# Fitting a nanobody to an acidic, partly oily surface

How can a binder cover exposed hydrocarbon when carboxylates lie right beside it? Nonpolar side chains favor burial, while charged ones resist losing their water. That was the problem posed by a largely helical site on a carrier domain-containing protein from Actinomycetes.

Nothing here was measured at the bench: every structure and effect came from a prediction model.

The target: MTEASWPERFEAVLRSLIPLLPADEPLAPDLKLQQAGLDSLATVNLLIELEDTFDITFPDEMLKASTVSTPAALWATLDGLIALSGDRSGRG

The starting nanobody: EVQLQASGGGLVQAGGSLRLSCAASRSISSIKVMGWYRQAPGKQRELVASIFGEVLPLYPDSVKGRFAISRDNAENTVYLQMNSLKPEDTAVYYCNTQRGRNDFFWGQGTQVTVSS

Predicted structure:
């Protein structure tokens, strides 16, 4: 089983919004987040906290139900945005 | 600061429709999250609809398929279209903006009453 690589801070934010996932259970890249307890308010909060934590803005074209369906899908979008943001903001 | 003014509430029979409006005092184009919450007597305030950015609406199951949130940045207004209303939808409805998990800015409420 190969896991997608993501920073601990991504995992911490995501776990804070799916409290039914046991702390000792791995966060599987293909976990269906709604089935794990990510409801509508938690989804809003997740996106806000990821934007704040990683200092990025999700553009409208990336805001789809599929983007927030699994940890791997969400991280793939976020990782791409971080790379673009780092090119412009990394000088500080 | 943005000021939010909700309107459009009233009395409606079950099965009917209402459209709520929430006018902002300044441009909402830079506001990431706007939403509608409701509170019935003796109950906690609960999410009814949220829109992240301009394109991602999010709804609890209790209203999914019946309610639709939209925003119009040119008019600085967010809307809640409520269809197939039920008596359990009776509540005071509030619009808001949100910057964080517990960082909300609320408008005044508007009463929605659905008679059987």
């Amino acid at each position: 089983m190969t896991e997608a690589s993501w920073p601990e801070r991504f995992e911490a934010v995501l776990r804070s919004l799916i409290p039914l996932l046991p702390a000792d259970e791995p966060l599987a890249p293909d976990l269906k987040l709604q089935q794990a307890g990510l409801d509508s308010l938690a989804t809003v909060n997740l996106l806000i906290e990821l934007e704040d934590t990683f200092d990025i803005t999700f553009p409208d074209e990336m805001l789809k139900a599929s983007t927030v369906s699994t940890p791997a899908a969400l991280w793939a979008t976020l990782d791409g945005l971080i790379a673009l943001s780092g090119d412009r903001s990394g000088r500080g | 600061e943005v000021q939010l003014q909700a309107s459009g509430g009233g009395l409606v029979q079950a099965g009917g429709s209402l459209r709520l409006s929430c006018a902002a005092s300044r441009s909402i184009s830079s506001i990431k999250v706007m939403g509608w919450y409701r509170q019935a007597p003796g109950k906690q305030r609960e999410l009814v609809a949220s829109i992240f950015g301009e394109v991602l609406p999010l709804y609890p199951d209790s209203v999914k398929g019946r309610f639709a949130i939209s925003r119009d940045n040119a008019e600085n207004t967010v809307y809640l279209q409520m269809n197939s209303l039920k008596p359990e939808d009776t509540a005071v409805y509030y619009c808001n903006t949100q910057r964080g998990r517990n960082d909300f800015f609320w408008g005044q409420g508007t009463q929605v009453t659905v008679s059987s």

Numbering runs sequentially along each chain, without an antibody scheme. Every edit was to the binder, and the starting design was the first running best.

## Round 1: Arg101→His

We begin in CDR3, where Arg101 formed a salt bridge with the target's Glu49, hydrogen-bonded to Ser16 and lay against Leu17 and Asn45. With histidine, predicted affinity fell. The ring touched Asn45 and hydrogen-bonded to Glu49, but the other contacts vanished, probably because histidine is shorter and mostly uncharged.

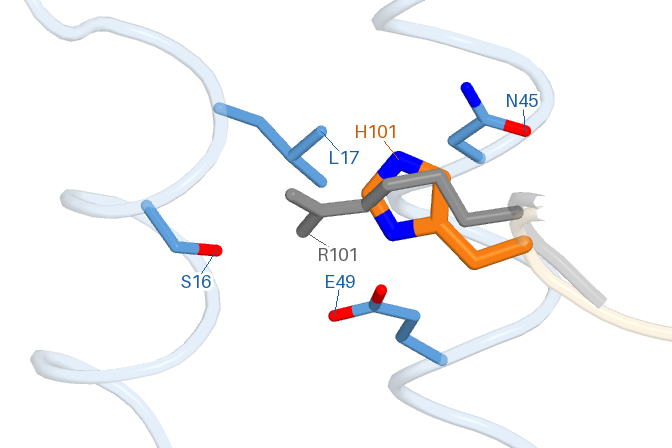
Arg101→His near Ser16, Leu17, Asn45 and Glu49, with the old side chain gray, the new one orange and target residues blue. Dashes in these pictures mark polar contacts in a single prediction; the text follows the consensus of the predictions, so the two can differ.

## Round 2: Val33→Leu

Val33, in CDR1, rested on the target's Val44 and Ile48. Leucine scored far below the running best, and the model could not place the binder reliably. Perhaps there was no room for a longer side chain.

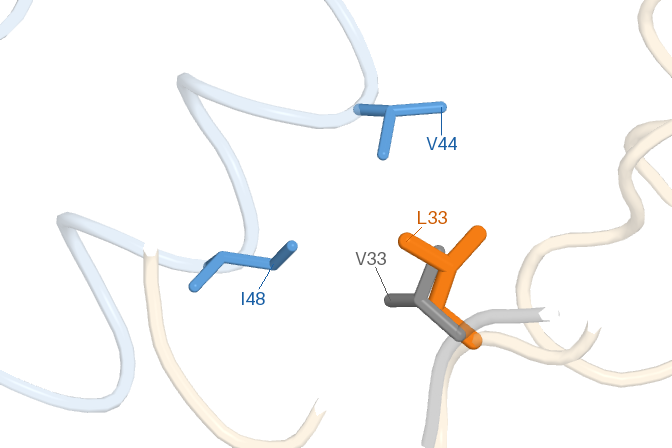
Val33→Leu beside the target's Val44 and Ile48.

## Round 3: Phe52→Asp

Phe52, in CDR2, covered the target's Leu47, Ile48, Glu51 and Leu63. Aspartate was predicted to impair binding severely. No trustworthy pose emerged, plausibly because a carboxylate suited neither the oily patch nor Glu51.

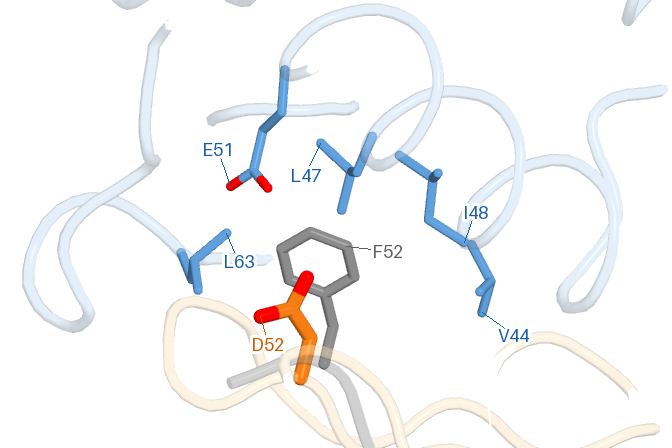
Phe52→Asp, laid onto the earlier pose, near the target's Leu47, Ile48, Glu51 and Leu63.

## Round 4: Gly100→Asp

Gly100, in CDR3, only grazed the target's Asn45 and Ile48. The variant ranked lower. Aspartate merely brushed Ile48, so it may have brought an unpartnered charge to an acidic surface, or restricted the loop.

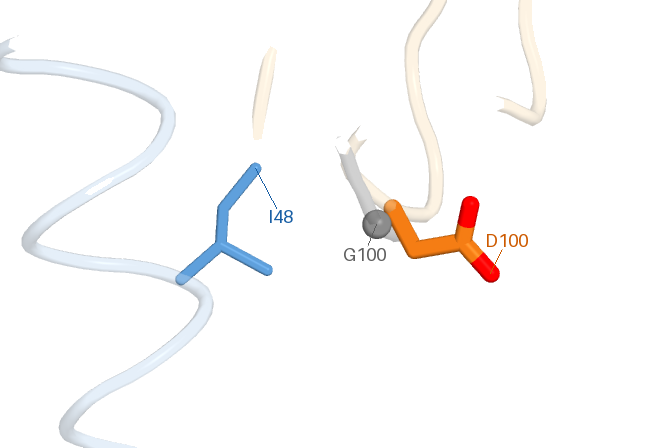
Gly100→Asp beside the target's Ile48.

## Round 5: Lys32→His + Phe52→Met

Lys32, in CDR1, made a salt bridge with the target's Glu51, while Phe52 covered the neighboring hydrophobic patch. The modelled interface deteriorated. The pose became uncertain, and either the lost charge or the lost ring could have been responsible.

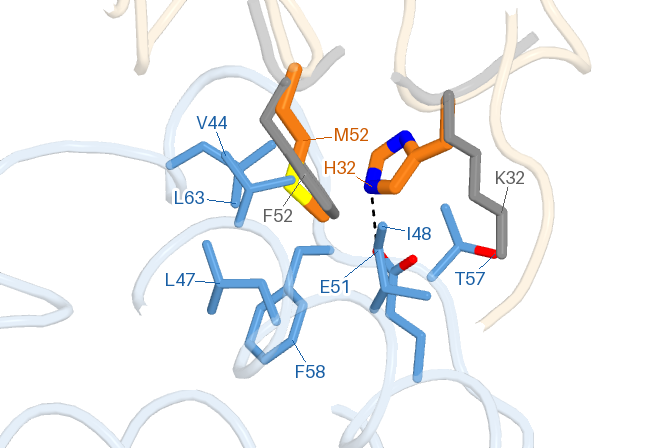
Lys32→His + Phe52→Met near the target's Leu47, Ile48, Glu51 and Leu63.

## Round 6: Lys32→Arg + Phe52→Arg

The same two residues, both touching the target's Glu51, next became arginines. Predicted affinity fell steeply, with no dependable pose. Position 32 kept its charge, so a charge over the hydrophobic patch seemed the likelier cause, though neither edit was isolated.

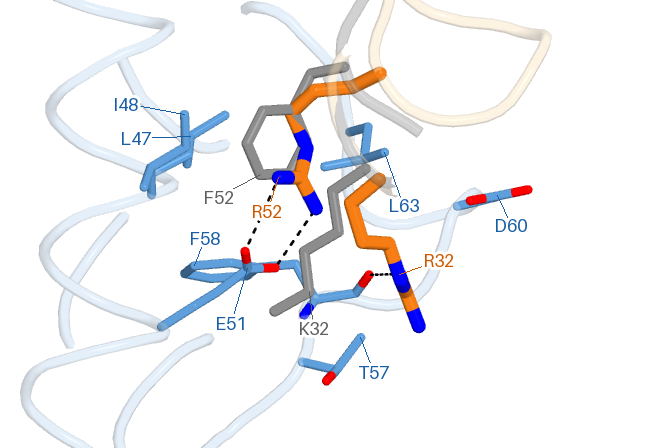
Lys32→Arg + Phe52→Arg near the target's Leu47, Ile48, Glu51 and Leu63.

## Round 7: Gly53→Ala

Gly53, in CDR2, skimmed the target's Asp60 and Leu63. Alanine scored level with the running best and was not kept. It made the same faint contacts, and although the binder's Glu54 no longer sat near the similarly charged Asp60, no benefit followed.

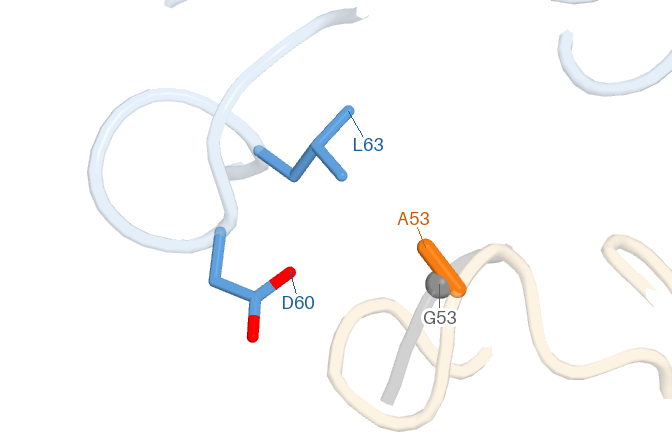
Gly53→Ala beside the target's Asp60 and Leu63.

## Round 8: Leu58→Ile

Leu58, in CDR2, leaned on the target's Thr43 and Val44. Predicted affinity rose, making this the running best. Isoleucine kept both contacts and added Ser40, suggesting that branching nearer the backbone suited this helix. The gain came although the binder's Val33 lost Val44 and its Tyr59 lost a backbone hydrogen bond to Ser40.

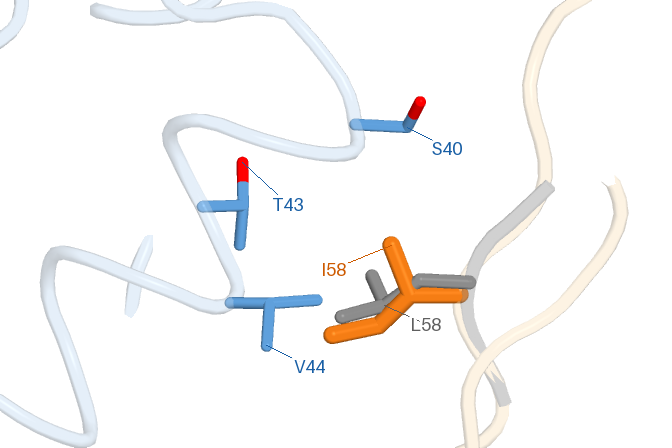
Leu58→Ile against the target's Ser40, Thr43 and Val44.

## Round 9: Ser50→Gly + Gly53→Arg

In CDR2, Ser50 lightly touched the target's Val44, and Gly53 its Asp60. The pair ranked lower. Gly50 made no lasting contact, but Arg53 formed salt bridges with the target's Glu51 and Asp60 and hydrogen-bonded to its Phe58 backbone. The binder's Lys32 lost its own bond to that backbone, so arginine may have displaced an existing partner; glycine could also have loosened the strand.

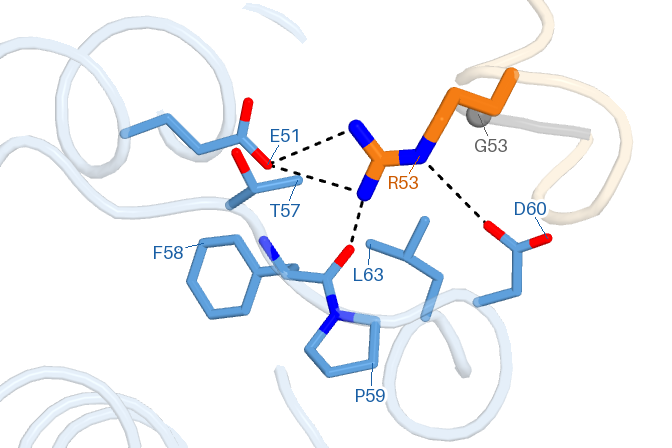
Gly53→Arg near the target's Glu51, Phe58 and Asp60.

## Round 10: Ser50→Thr + Val55→Pro

Ser50 had little contact with the target's Val44, while Val55, also in CDR2, lay against Asp60 and Leu63. Together the edits were predicted to impair binding. Thr50 sat more firmly on Val44 and Pro55 kept valine's partners, so the contacts did not explain the decline.

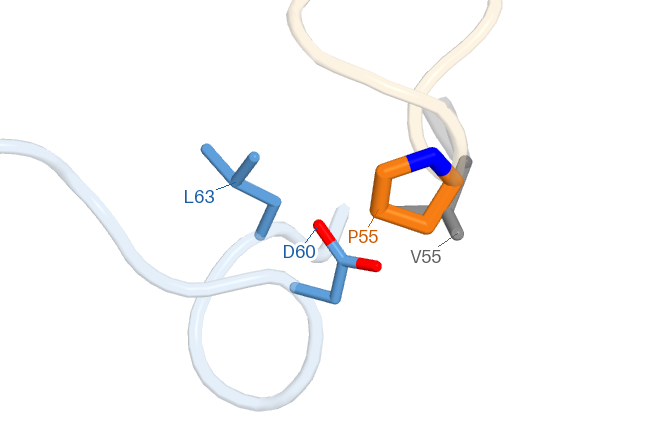
Val55→Pro beside the target's Asp60 and Leu63.

## Round 11: Val55→Asn + Arg99→Lys

Val55 touched the target's Asp60 and Leu63; Arg99, in CDR3, just reached Ile48. Predicted affinity held steady, and the running best stood. Asn55 retained only Asp60, while Lys99 brushed Ile48 and Asp52. Either both edits mattered little or their effects cancelled.

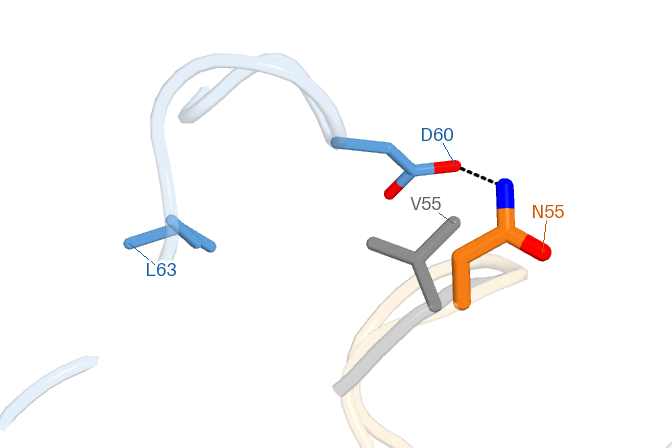
Val55→Asn beside the target's Asp60 and Leu63.

## Round 12: Val33→Leu

This edit returned in the Ile58 background, where Val33 rested only on the target's Ile48. The design ranked far lower. Again the pose was unreliable, strengthening the inference that space here was tight.

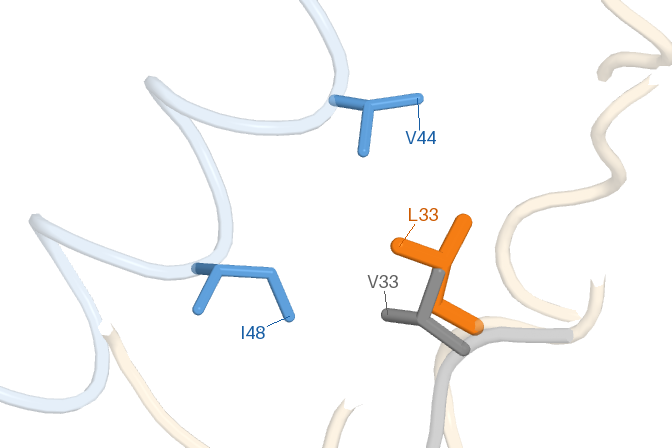
Val33→Leu near the target's Val44 and Ile48.

## Round 13: Leu56→Phe + Asn102→Asp

Leu56, in CDR2, contacted the target's Leu63 and Lys64, whereas Asn102, in CDR3, had no persistent partner. The modelled interface improved, and both edits entered the running best. Phe56 extended to the target's Leu47 and Ala65, while the binder's Val55 left Leu63. Asp102 remained out of contact, so the broader ring was the likelier contributor, though it was not tested alone.

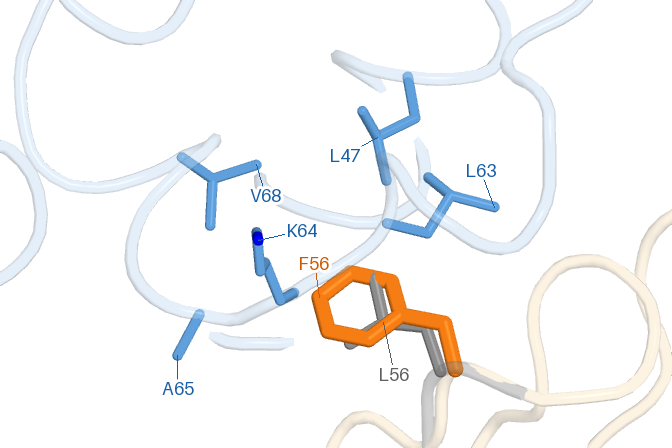
Leu56→Phe among the target's Leu47, Leu63, Lys64 and Ala65.

## Round 14: Ile58→Leu + Gly100→Leu

Ile58 spanned the target's Ser40, Thr43 and Val44, and Gly100 grazed Ile48. This combination scored far below the running best and could not be docked with confidence. Leucine at 58 had supported a pose earlier, so bulk at 100 was suspect, but the effects were not separated.

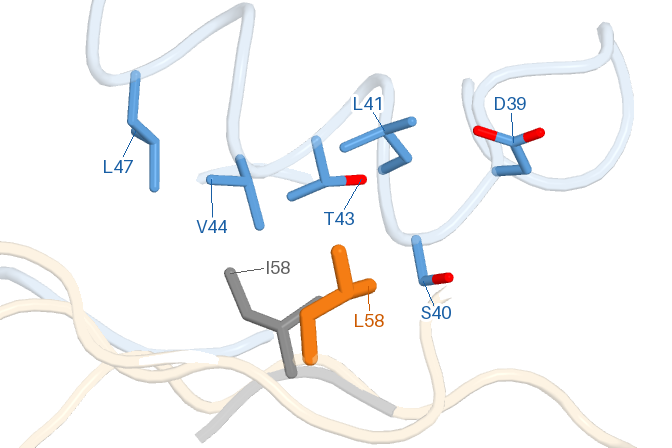
Ile58→Leu, laid onto the earlier pose, near the target's Ser40, Thr43 and Val44.

## Round 15: Phe52→Met + Gly100→Asn

Phe52 still covered the target's Leu47, Ile48, Glu51 and Leu63, with Gly100 at the edge of Ile48. Predicted affinity fell sharply. Met52 held only Leu47 and Leu63, Asn100 scarcely met Ile48, and the binder's Ile58 lost Thr43. Methionine probably covered the patch less well than a ring, though replacing the glycine may also have cost something.

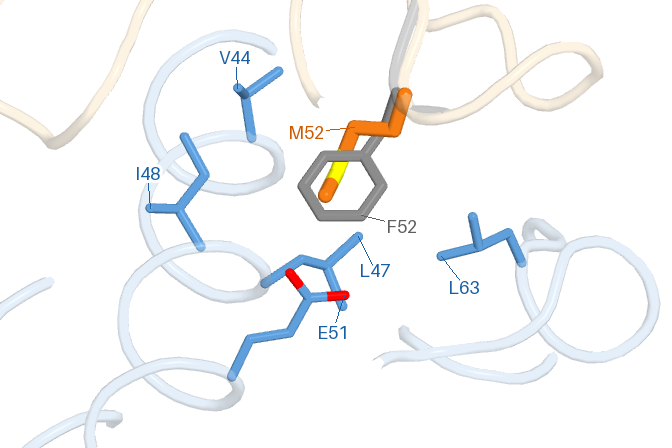
Phe52→Met near the target's Leu47, Ile48, Glu51 and Leu63.

## Round 16: Val55→Thr

By now Val55 lay only against the target's Asp60. Threonine was predicted to improve binding and became the running best. It touched Asp60 only lightly, and the binder's Phe56 lost Ala65, so the contacts offered no clear explanation. A hydroxyl may simply have been more comfortable than a methyl beside a carboxylate.

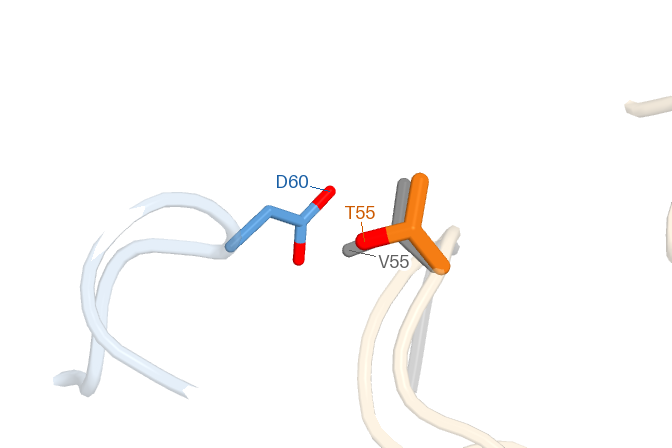
Val55→Thr beside the target's Asp60.

## What this target wants

The overall best carried Val55→Thr + Leu56→Phe + Leu58→Ile + Asn102→Asp. It ranked far higher than the start, with a confidently predicted interface.

Its sequence: EVQLQASGGGLVQAGGSLRLSCAASRSISSIKVMGWYRQAPGKQRELVASIFGETFPIYPDSVKGRFAISRDNAENTVYLQMNSLKPEDTAVYYCNTQRGRDDFFWGQGTQVTVSS

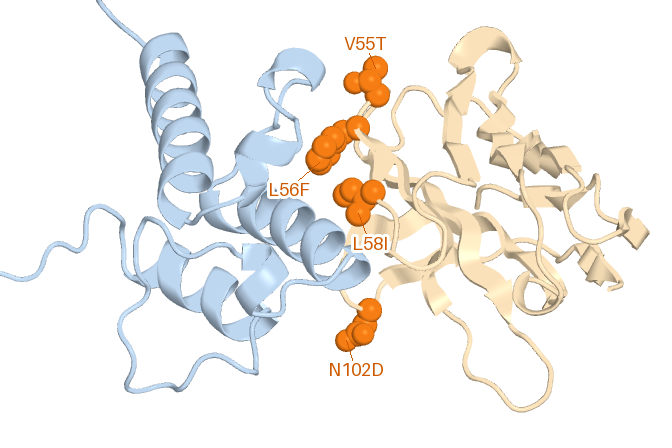
The final complex, with the target pale blue, the binder pale orange and side chains differing from the start as orange spheres.

The predictions favored a closely fitted hydrophobic center. That meant an aromatic Phe52 over the target's Leu47, Ile48 and Leu63, probably a second ring at 56, a compact Val33 against Ile48, and Ile58 along Ser40, Thr43 and Val44.

Around that center, they favored long, positive side chains: Arg101 reaching the target's Glu49 and, less directly tested, Lys32 at Glu51. Small, polar threonine suited position 55. The binder's Gln98 hydrogen-bonded to the target's Asn45, and its framework Leu47 met Ser40 and Leu41, but neither was varied.

The predictions argued against lengthening Val33, shortening Arg101, placing charge or methionine at 52, and replacing Gly100, although several of those edits were tried only in pairs. Extra salt bridges did not guarantee a higher rank, even on this acidic surface.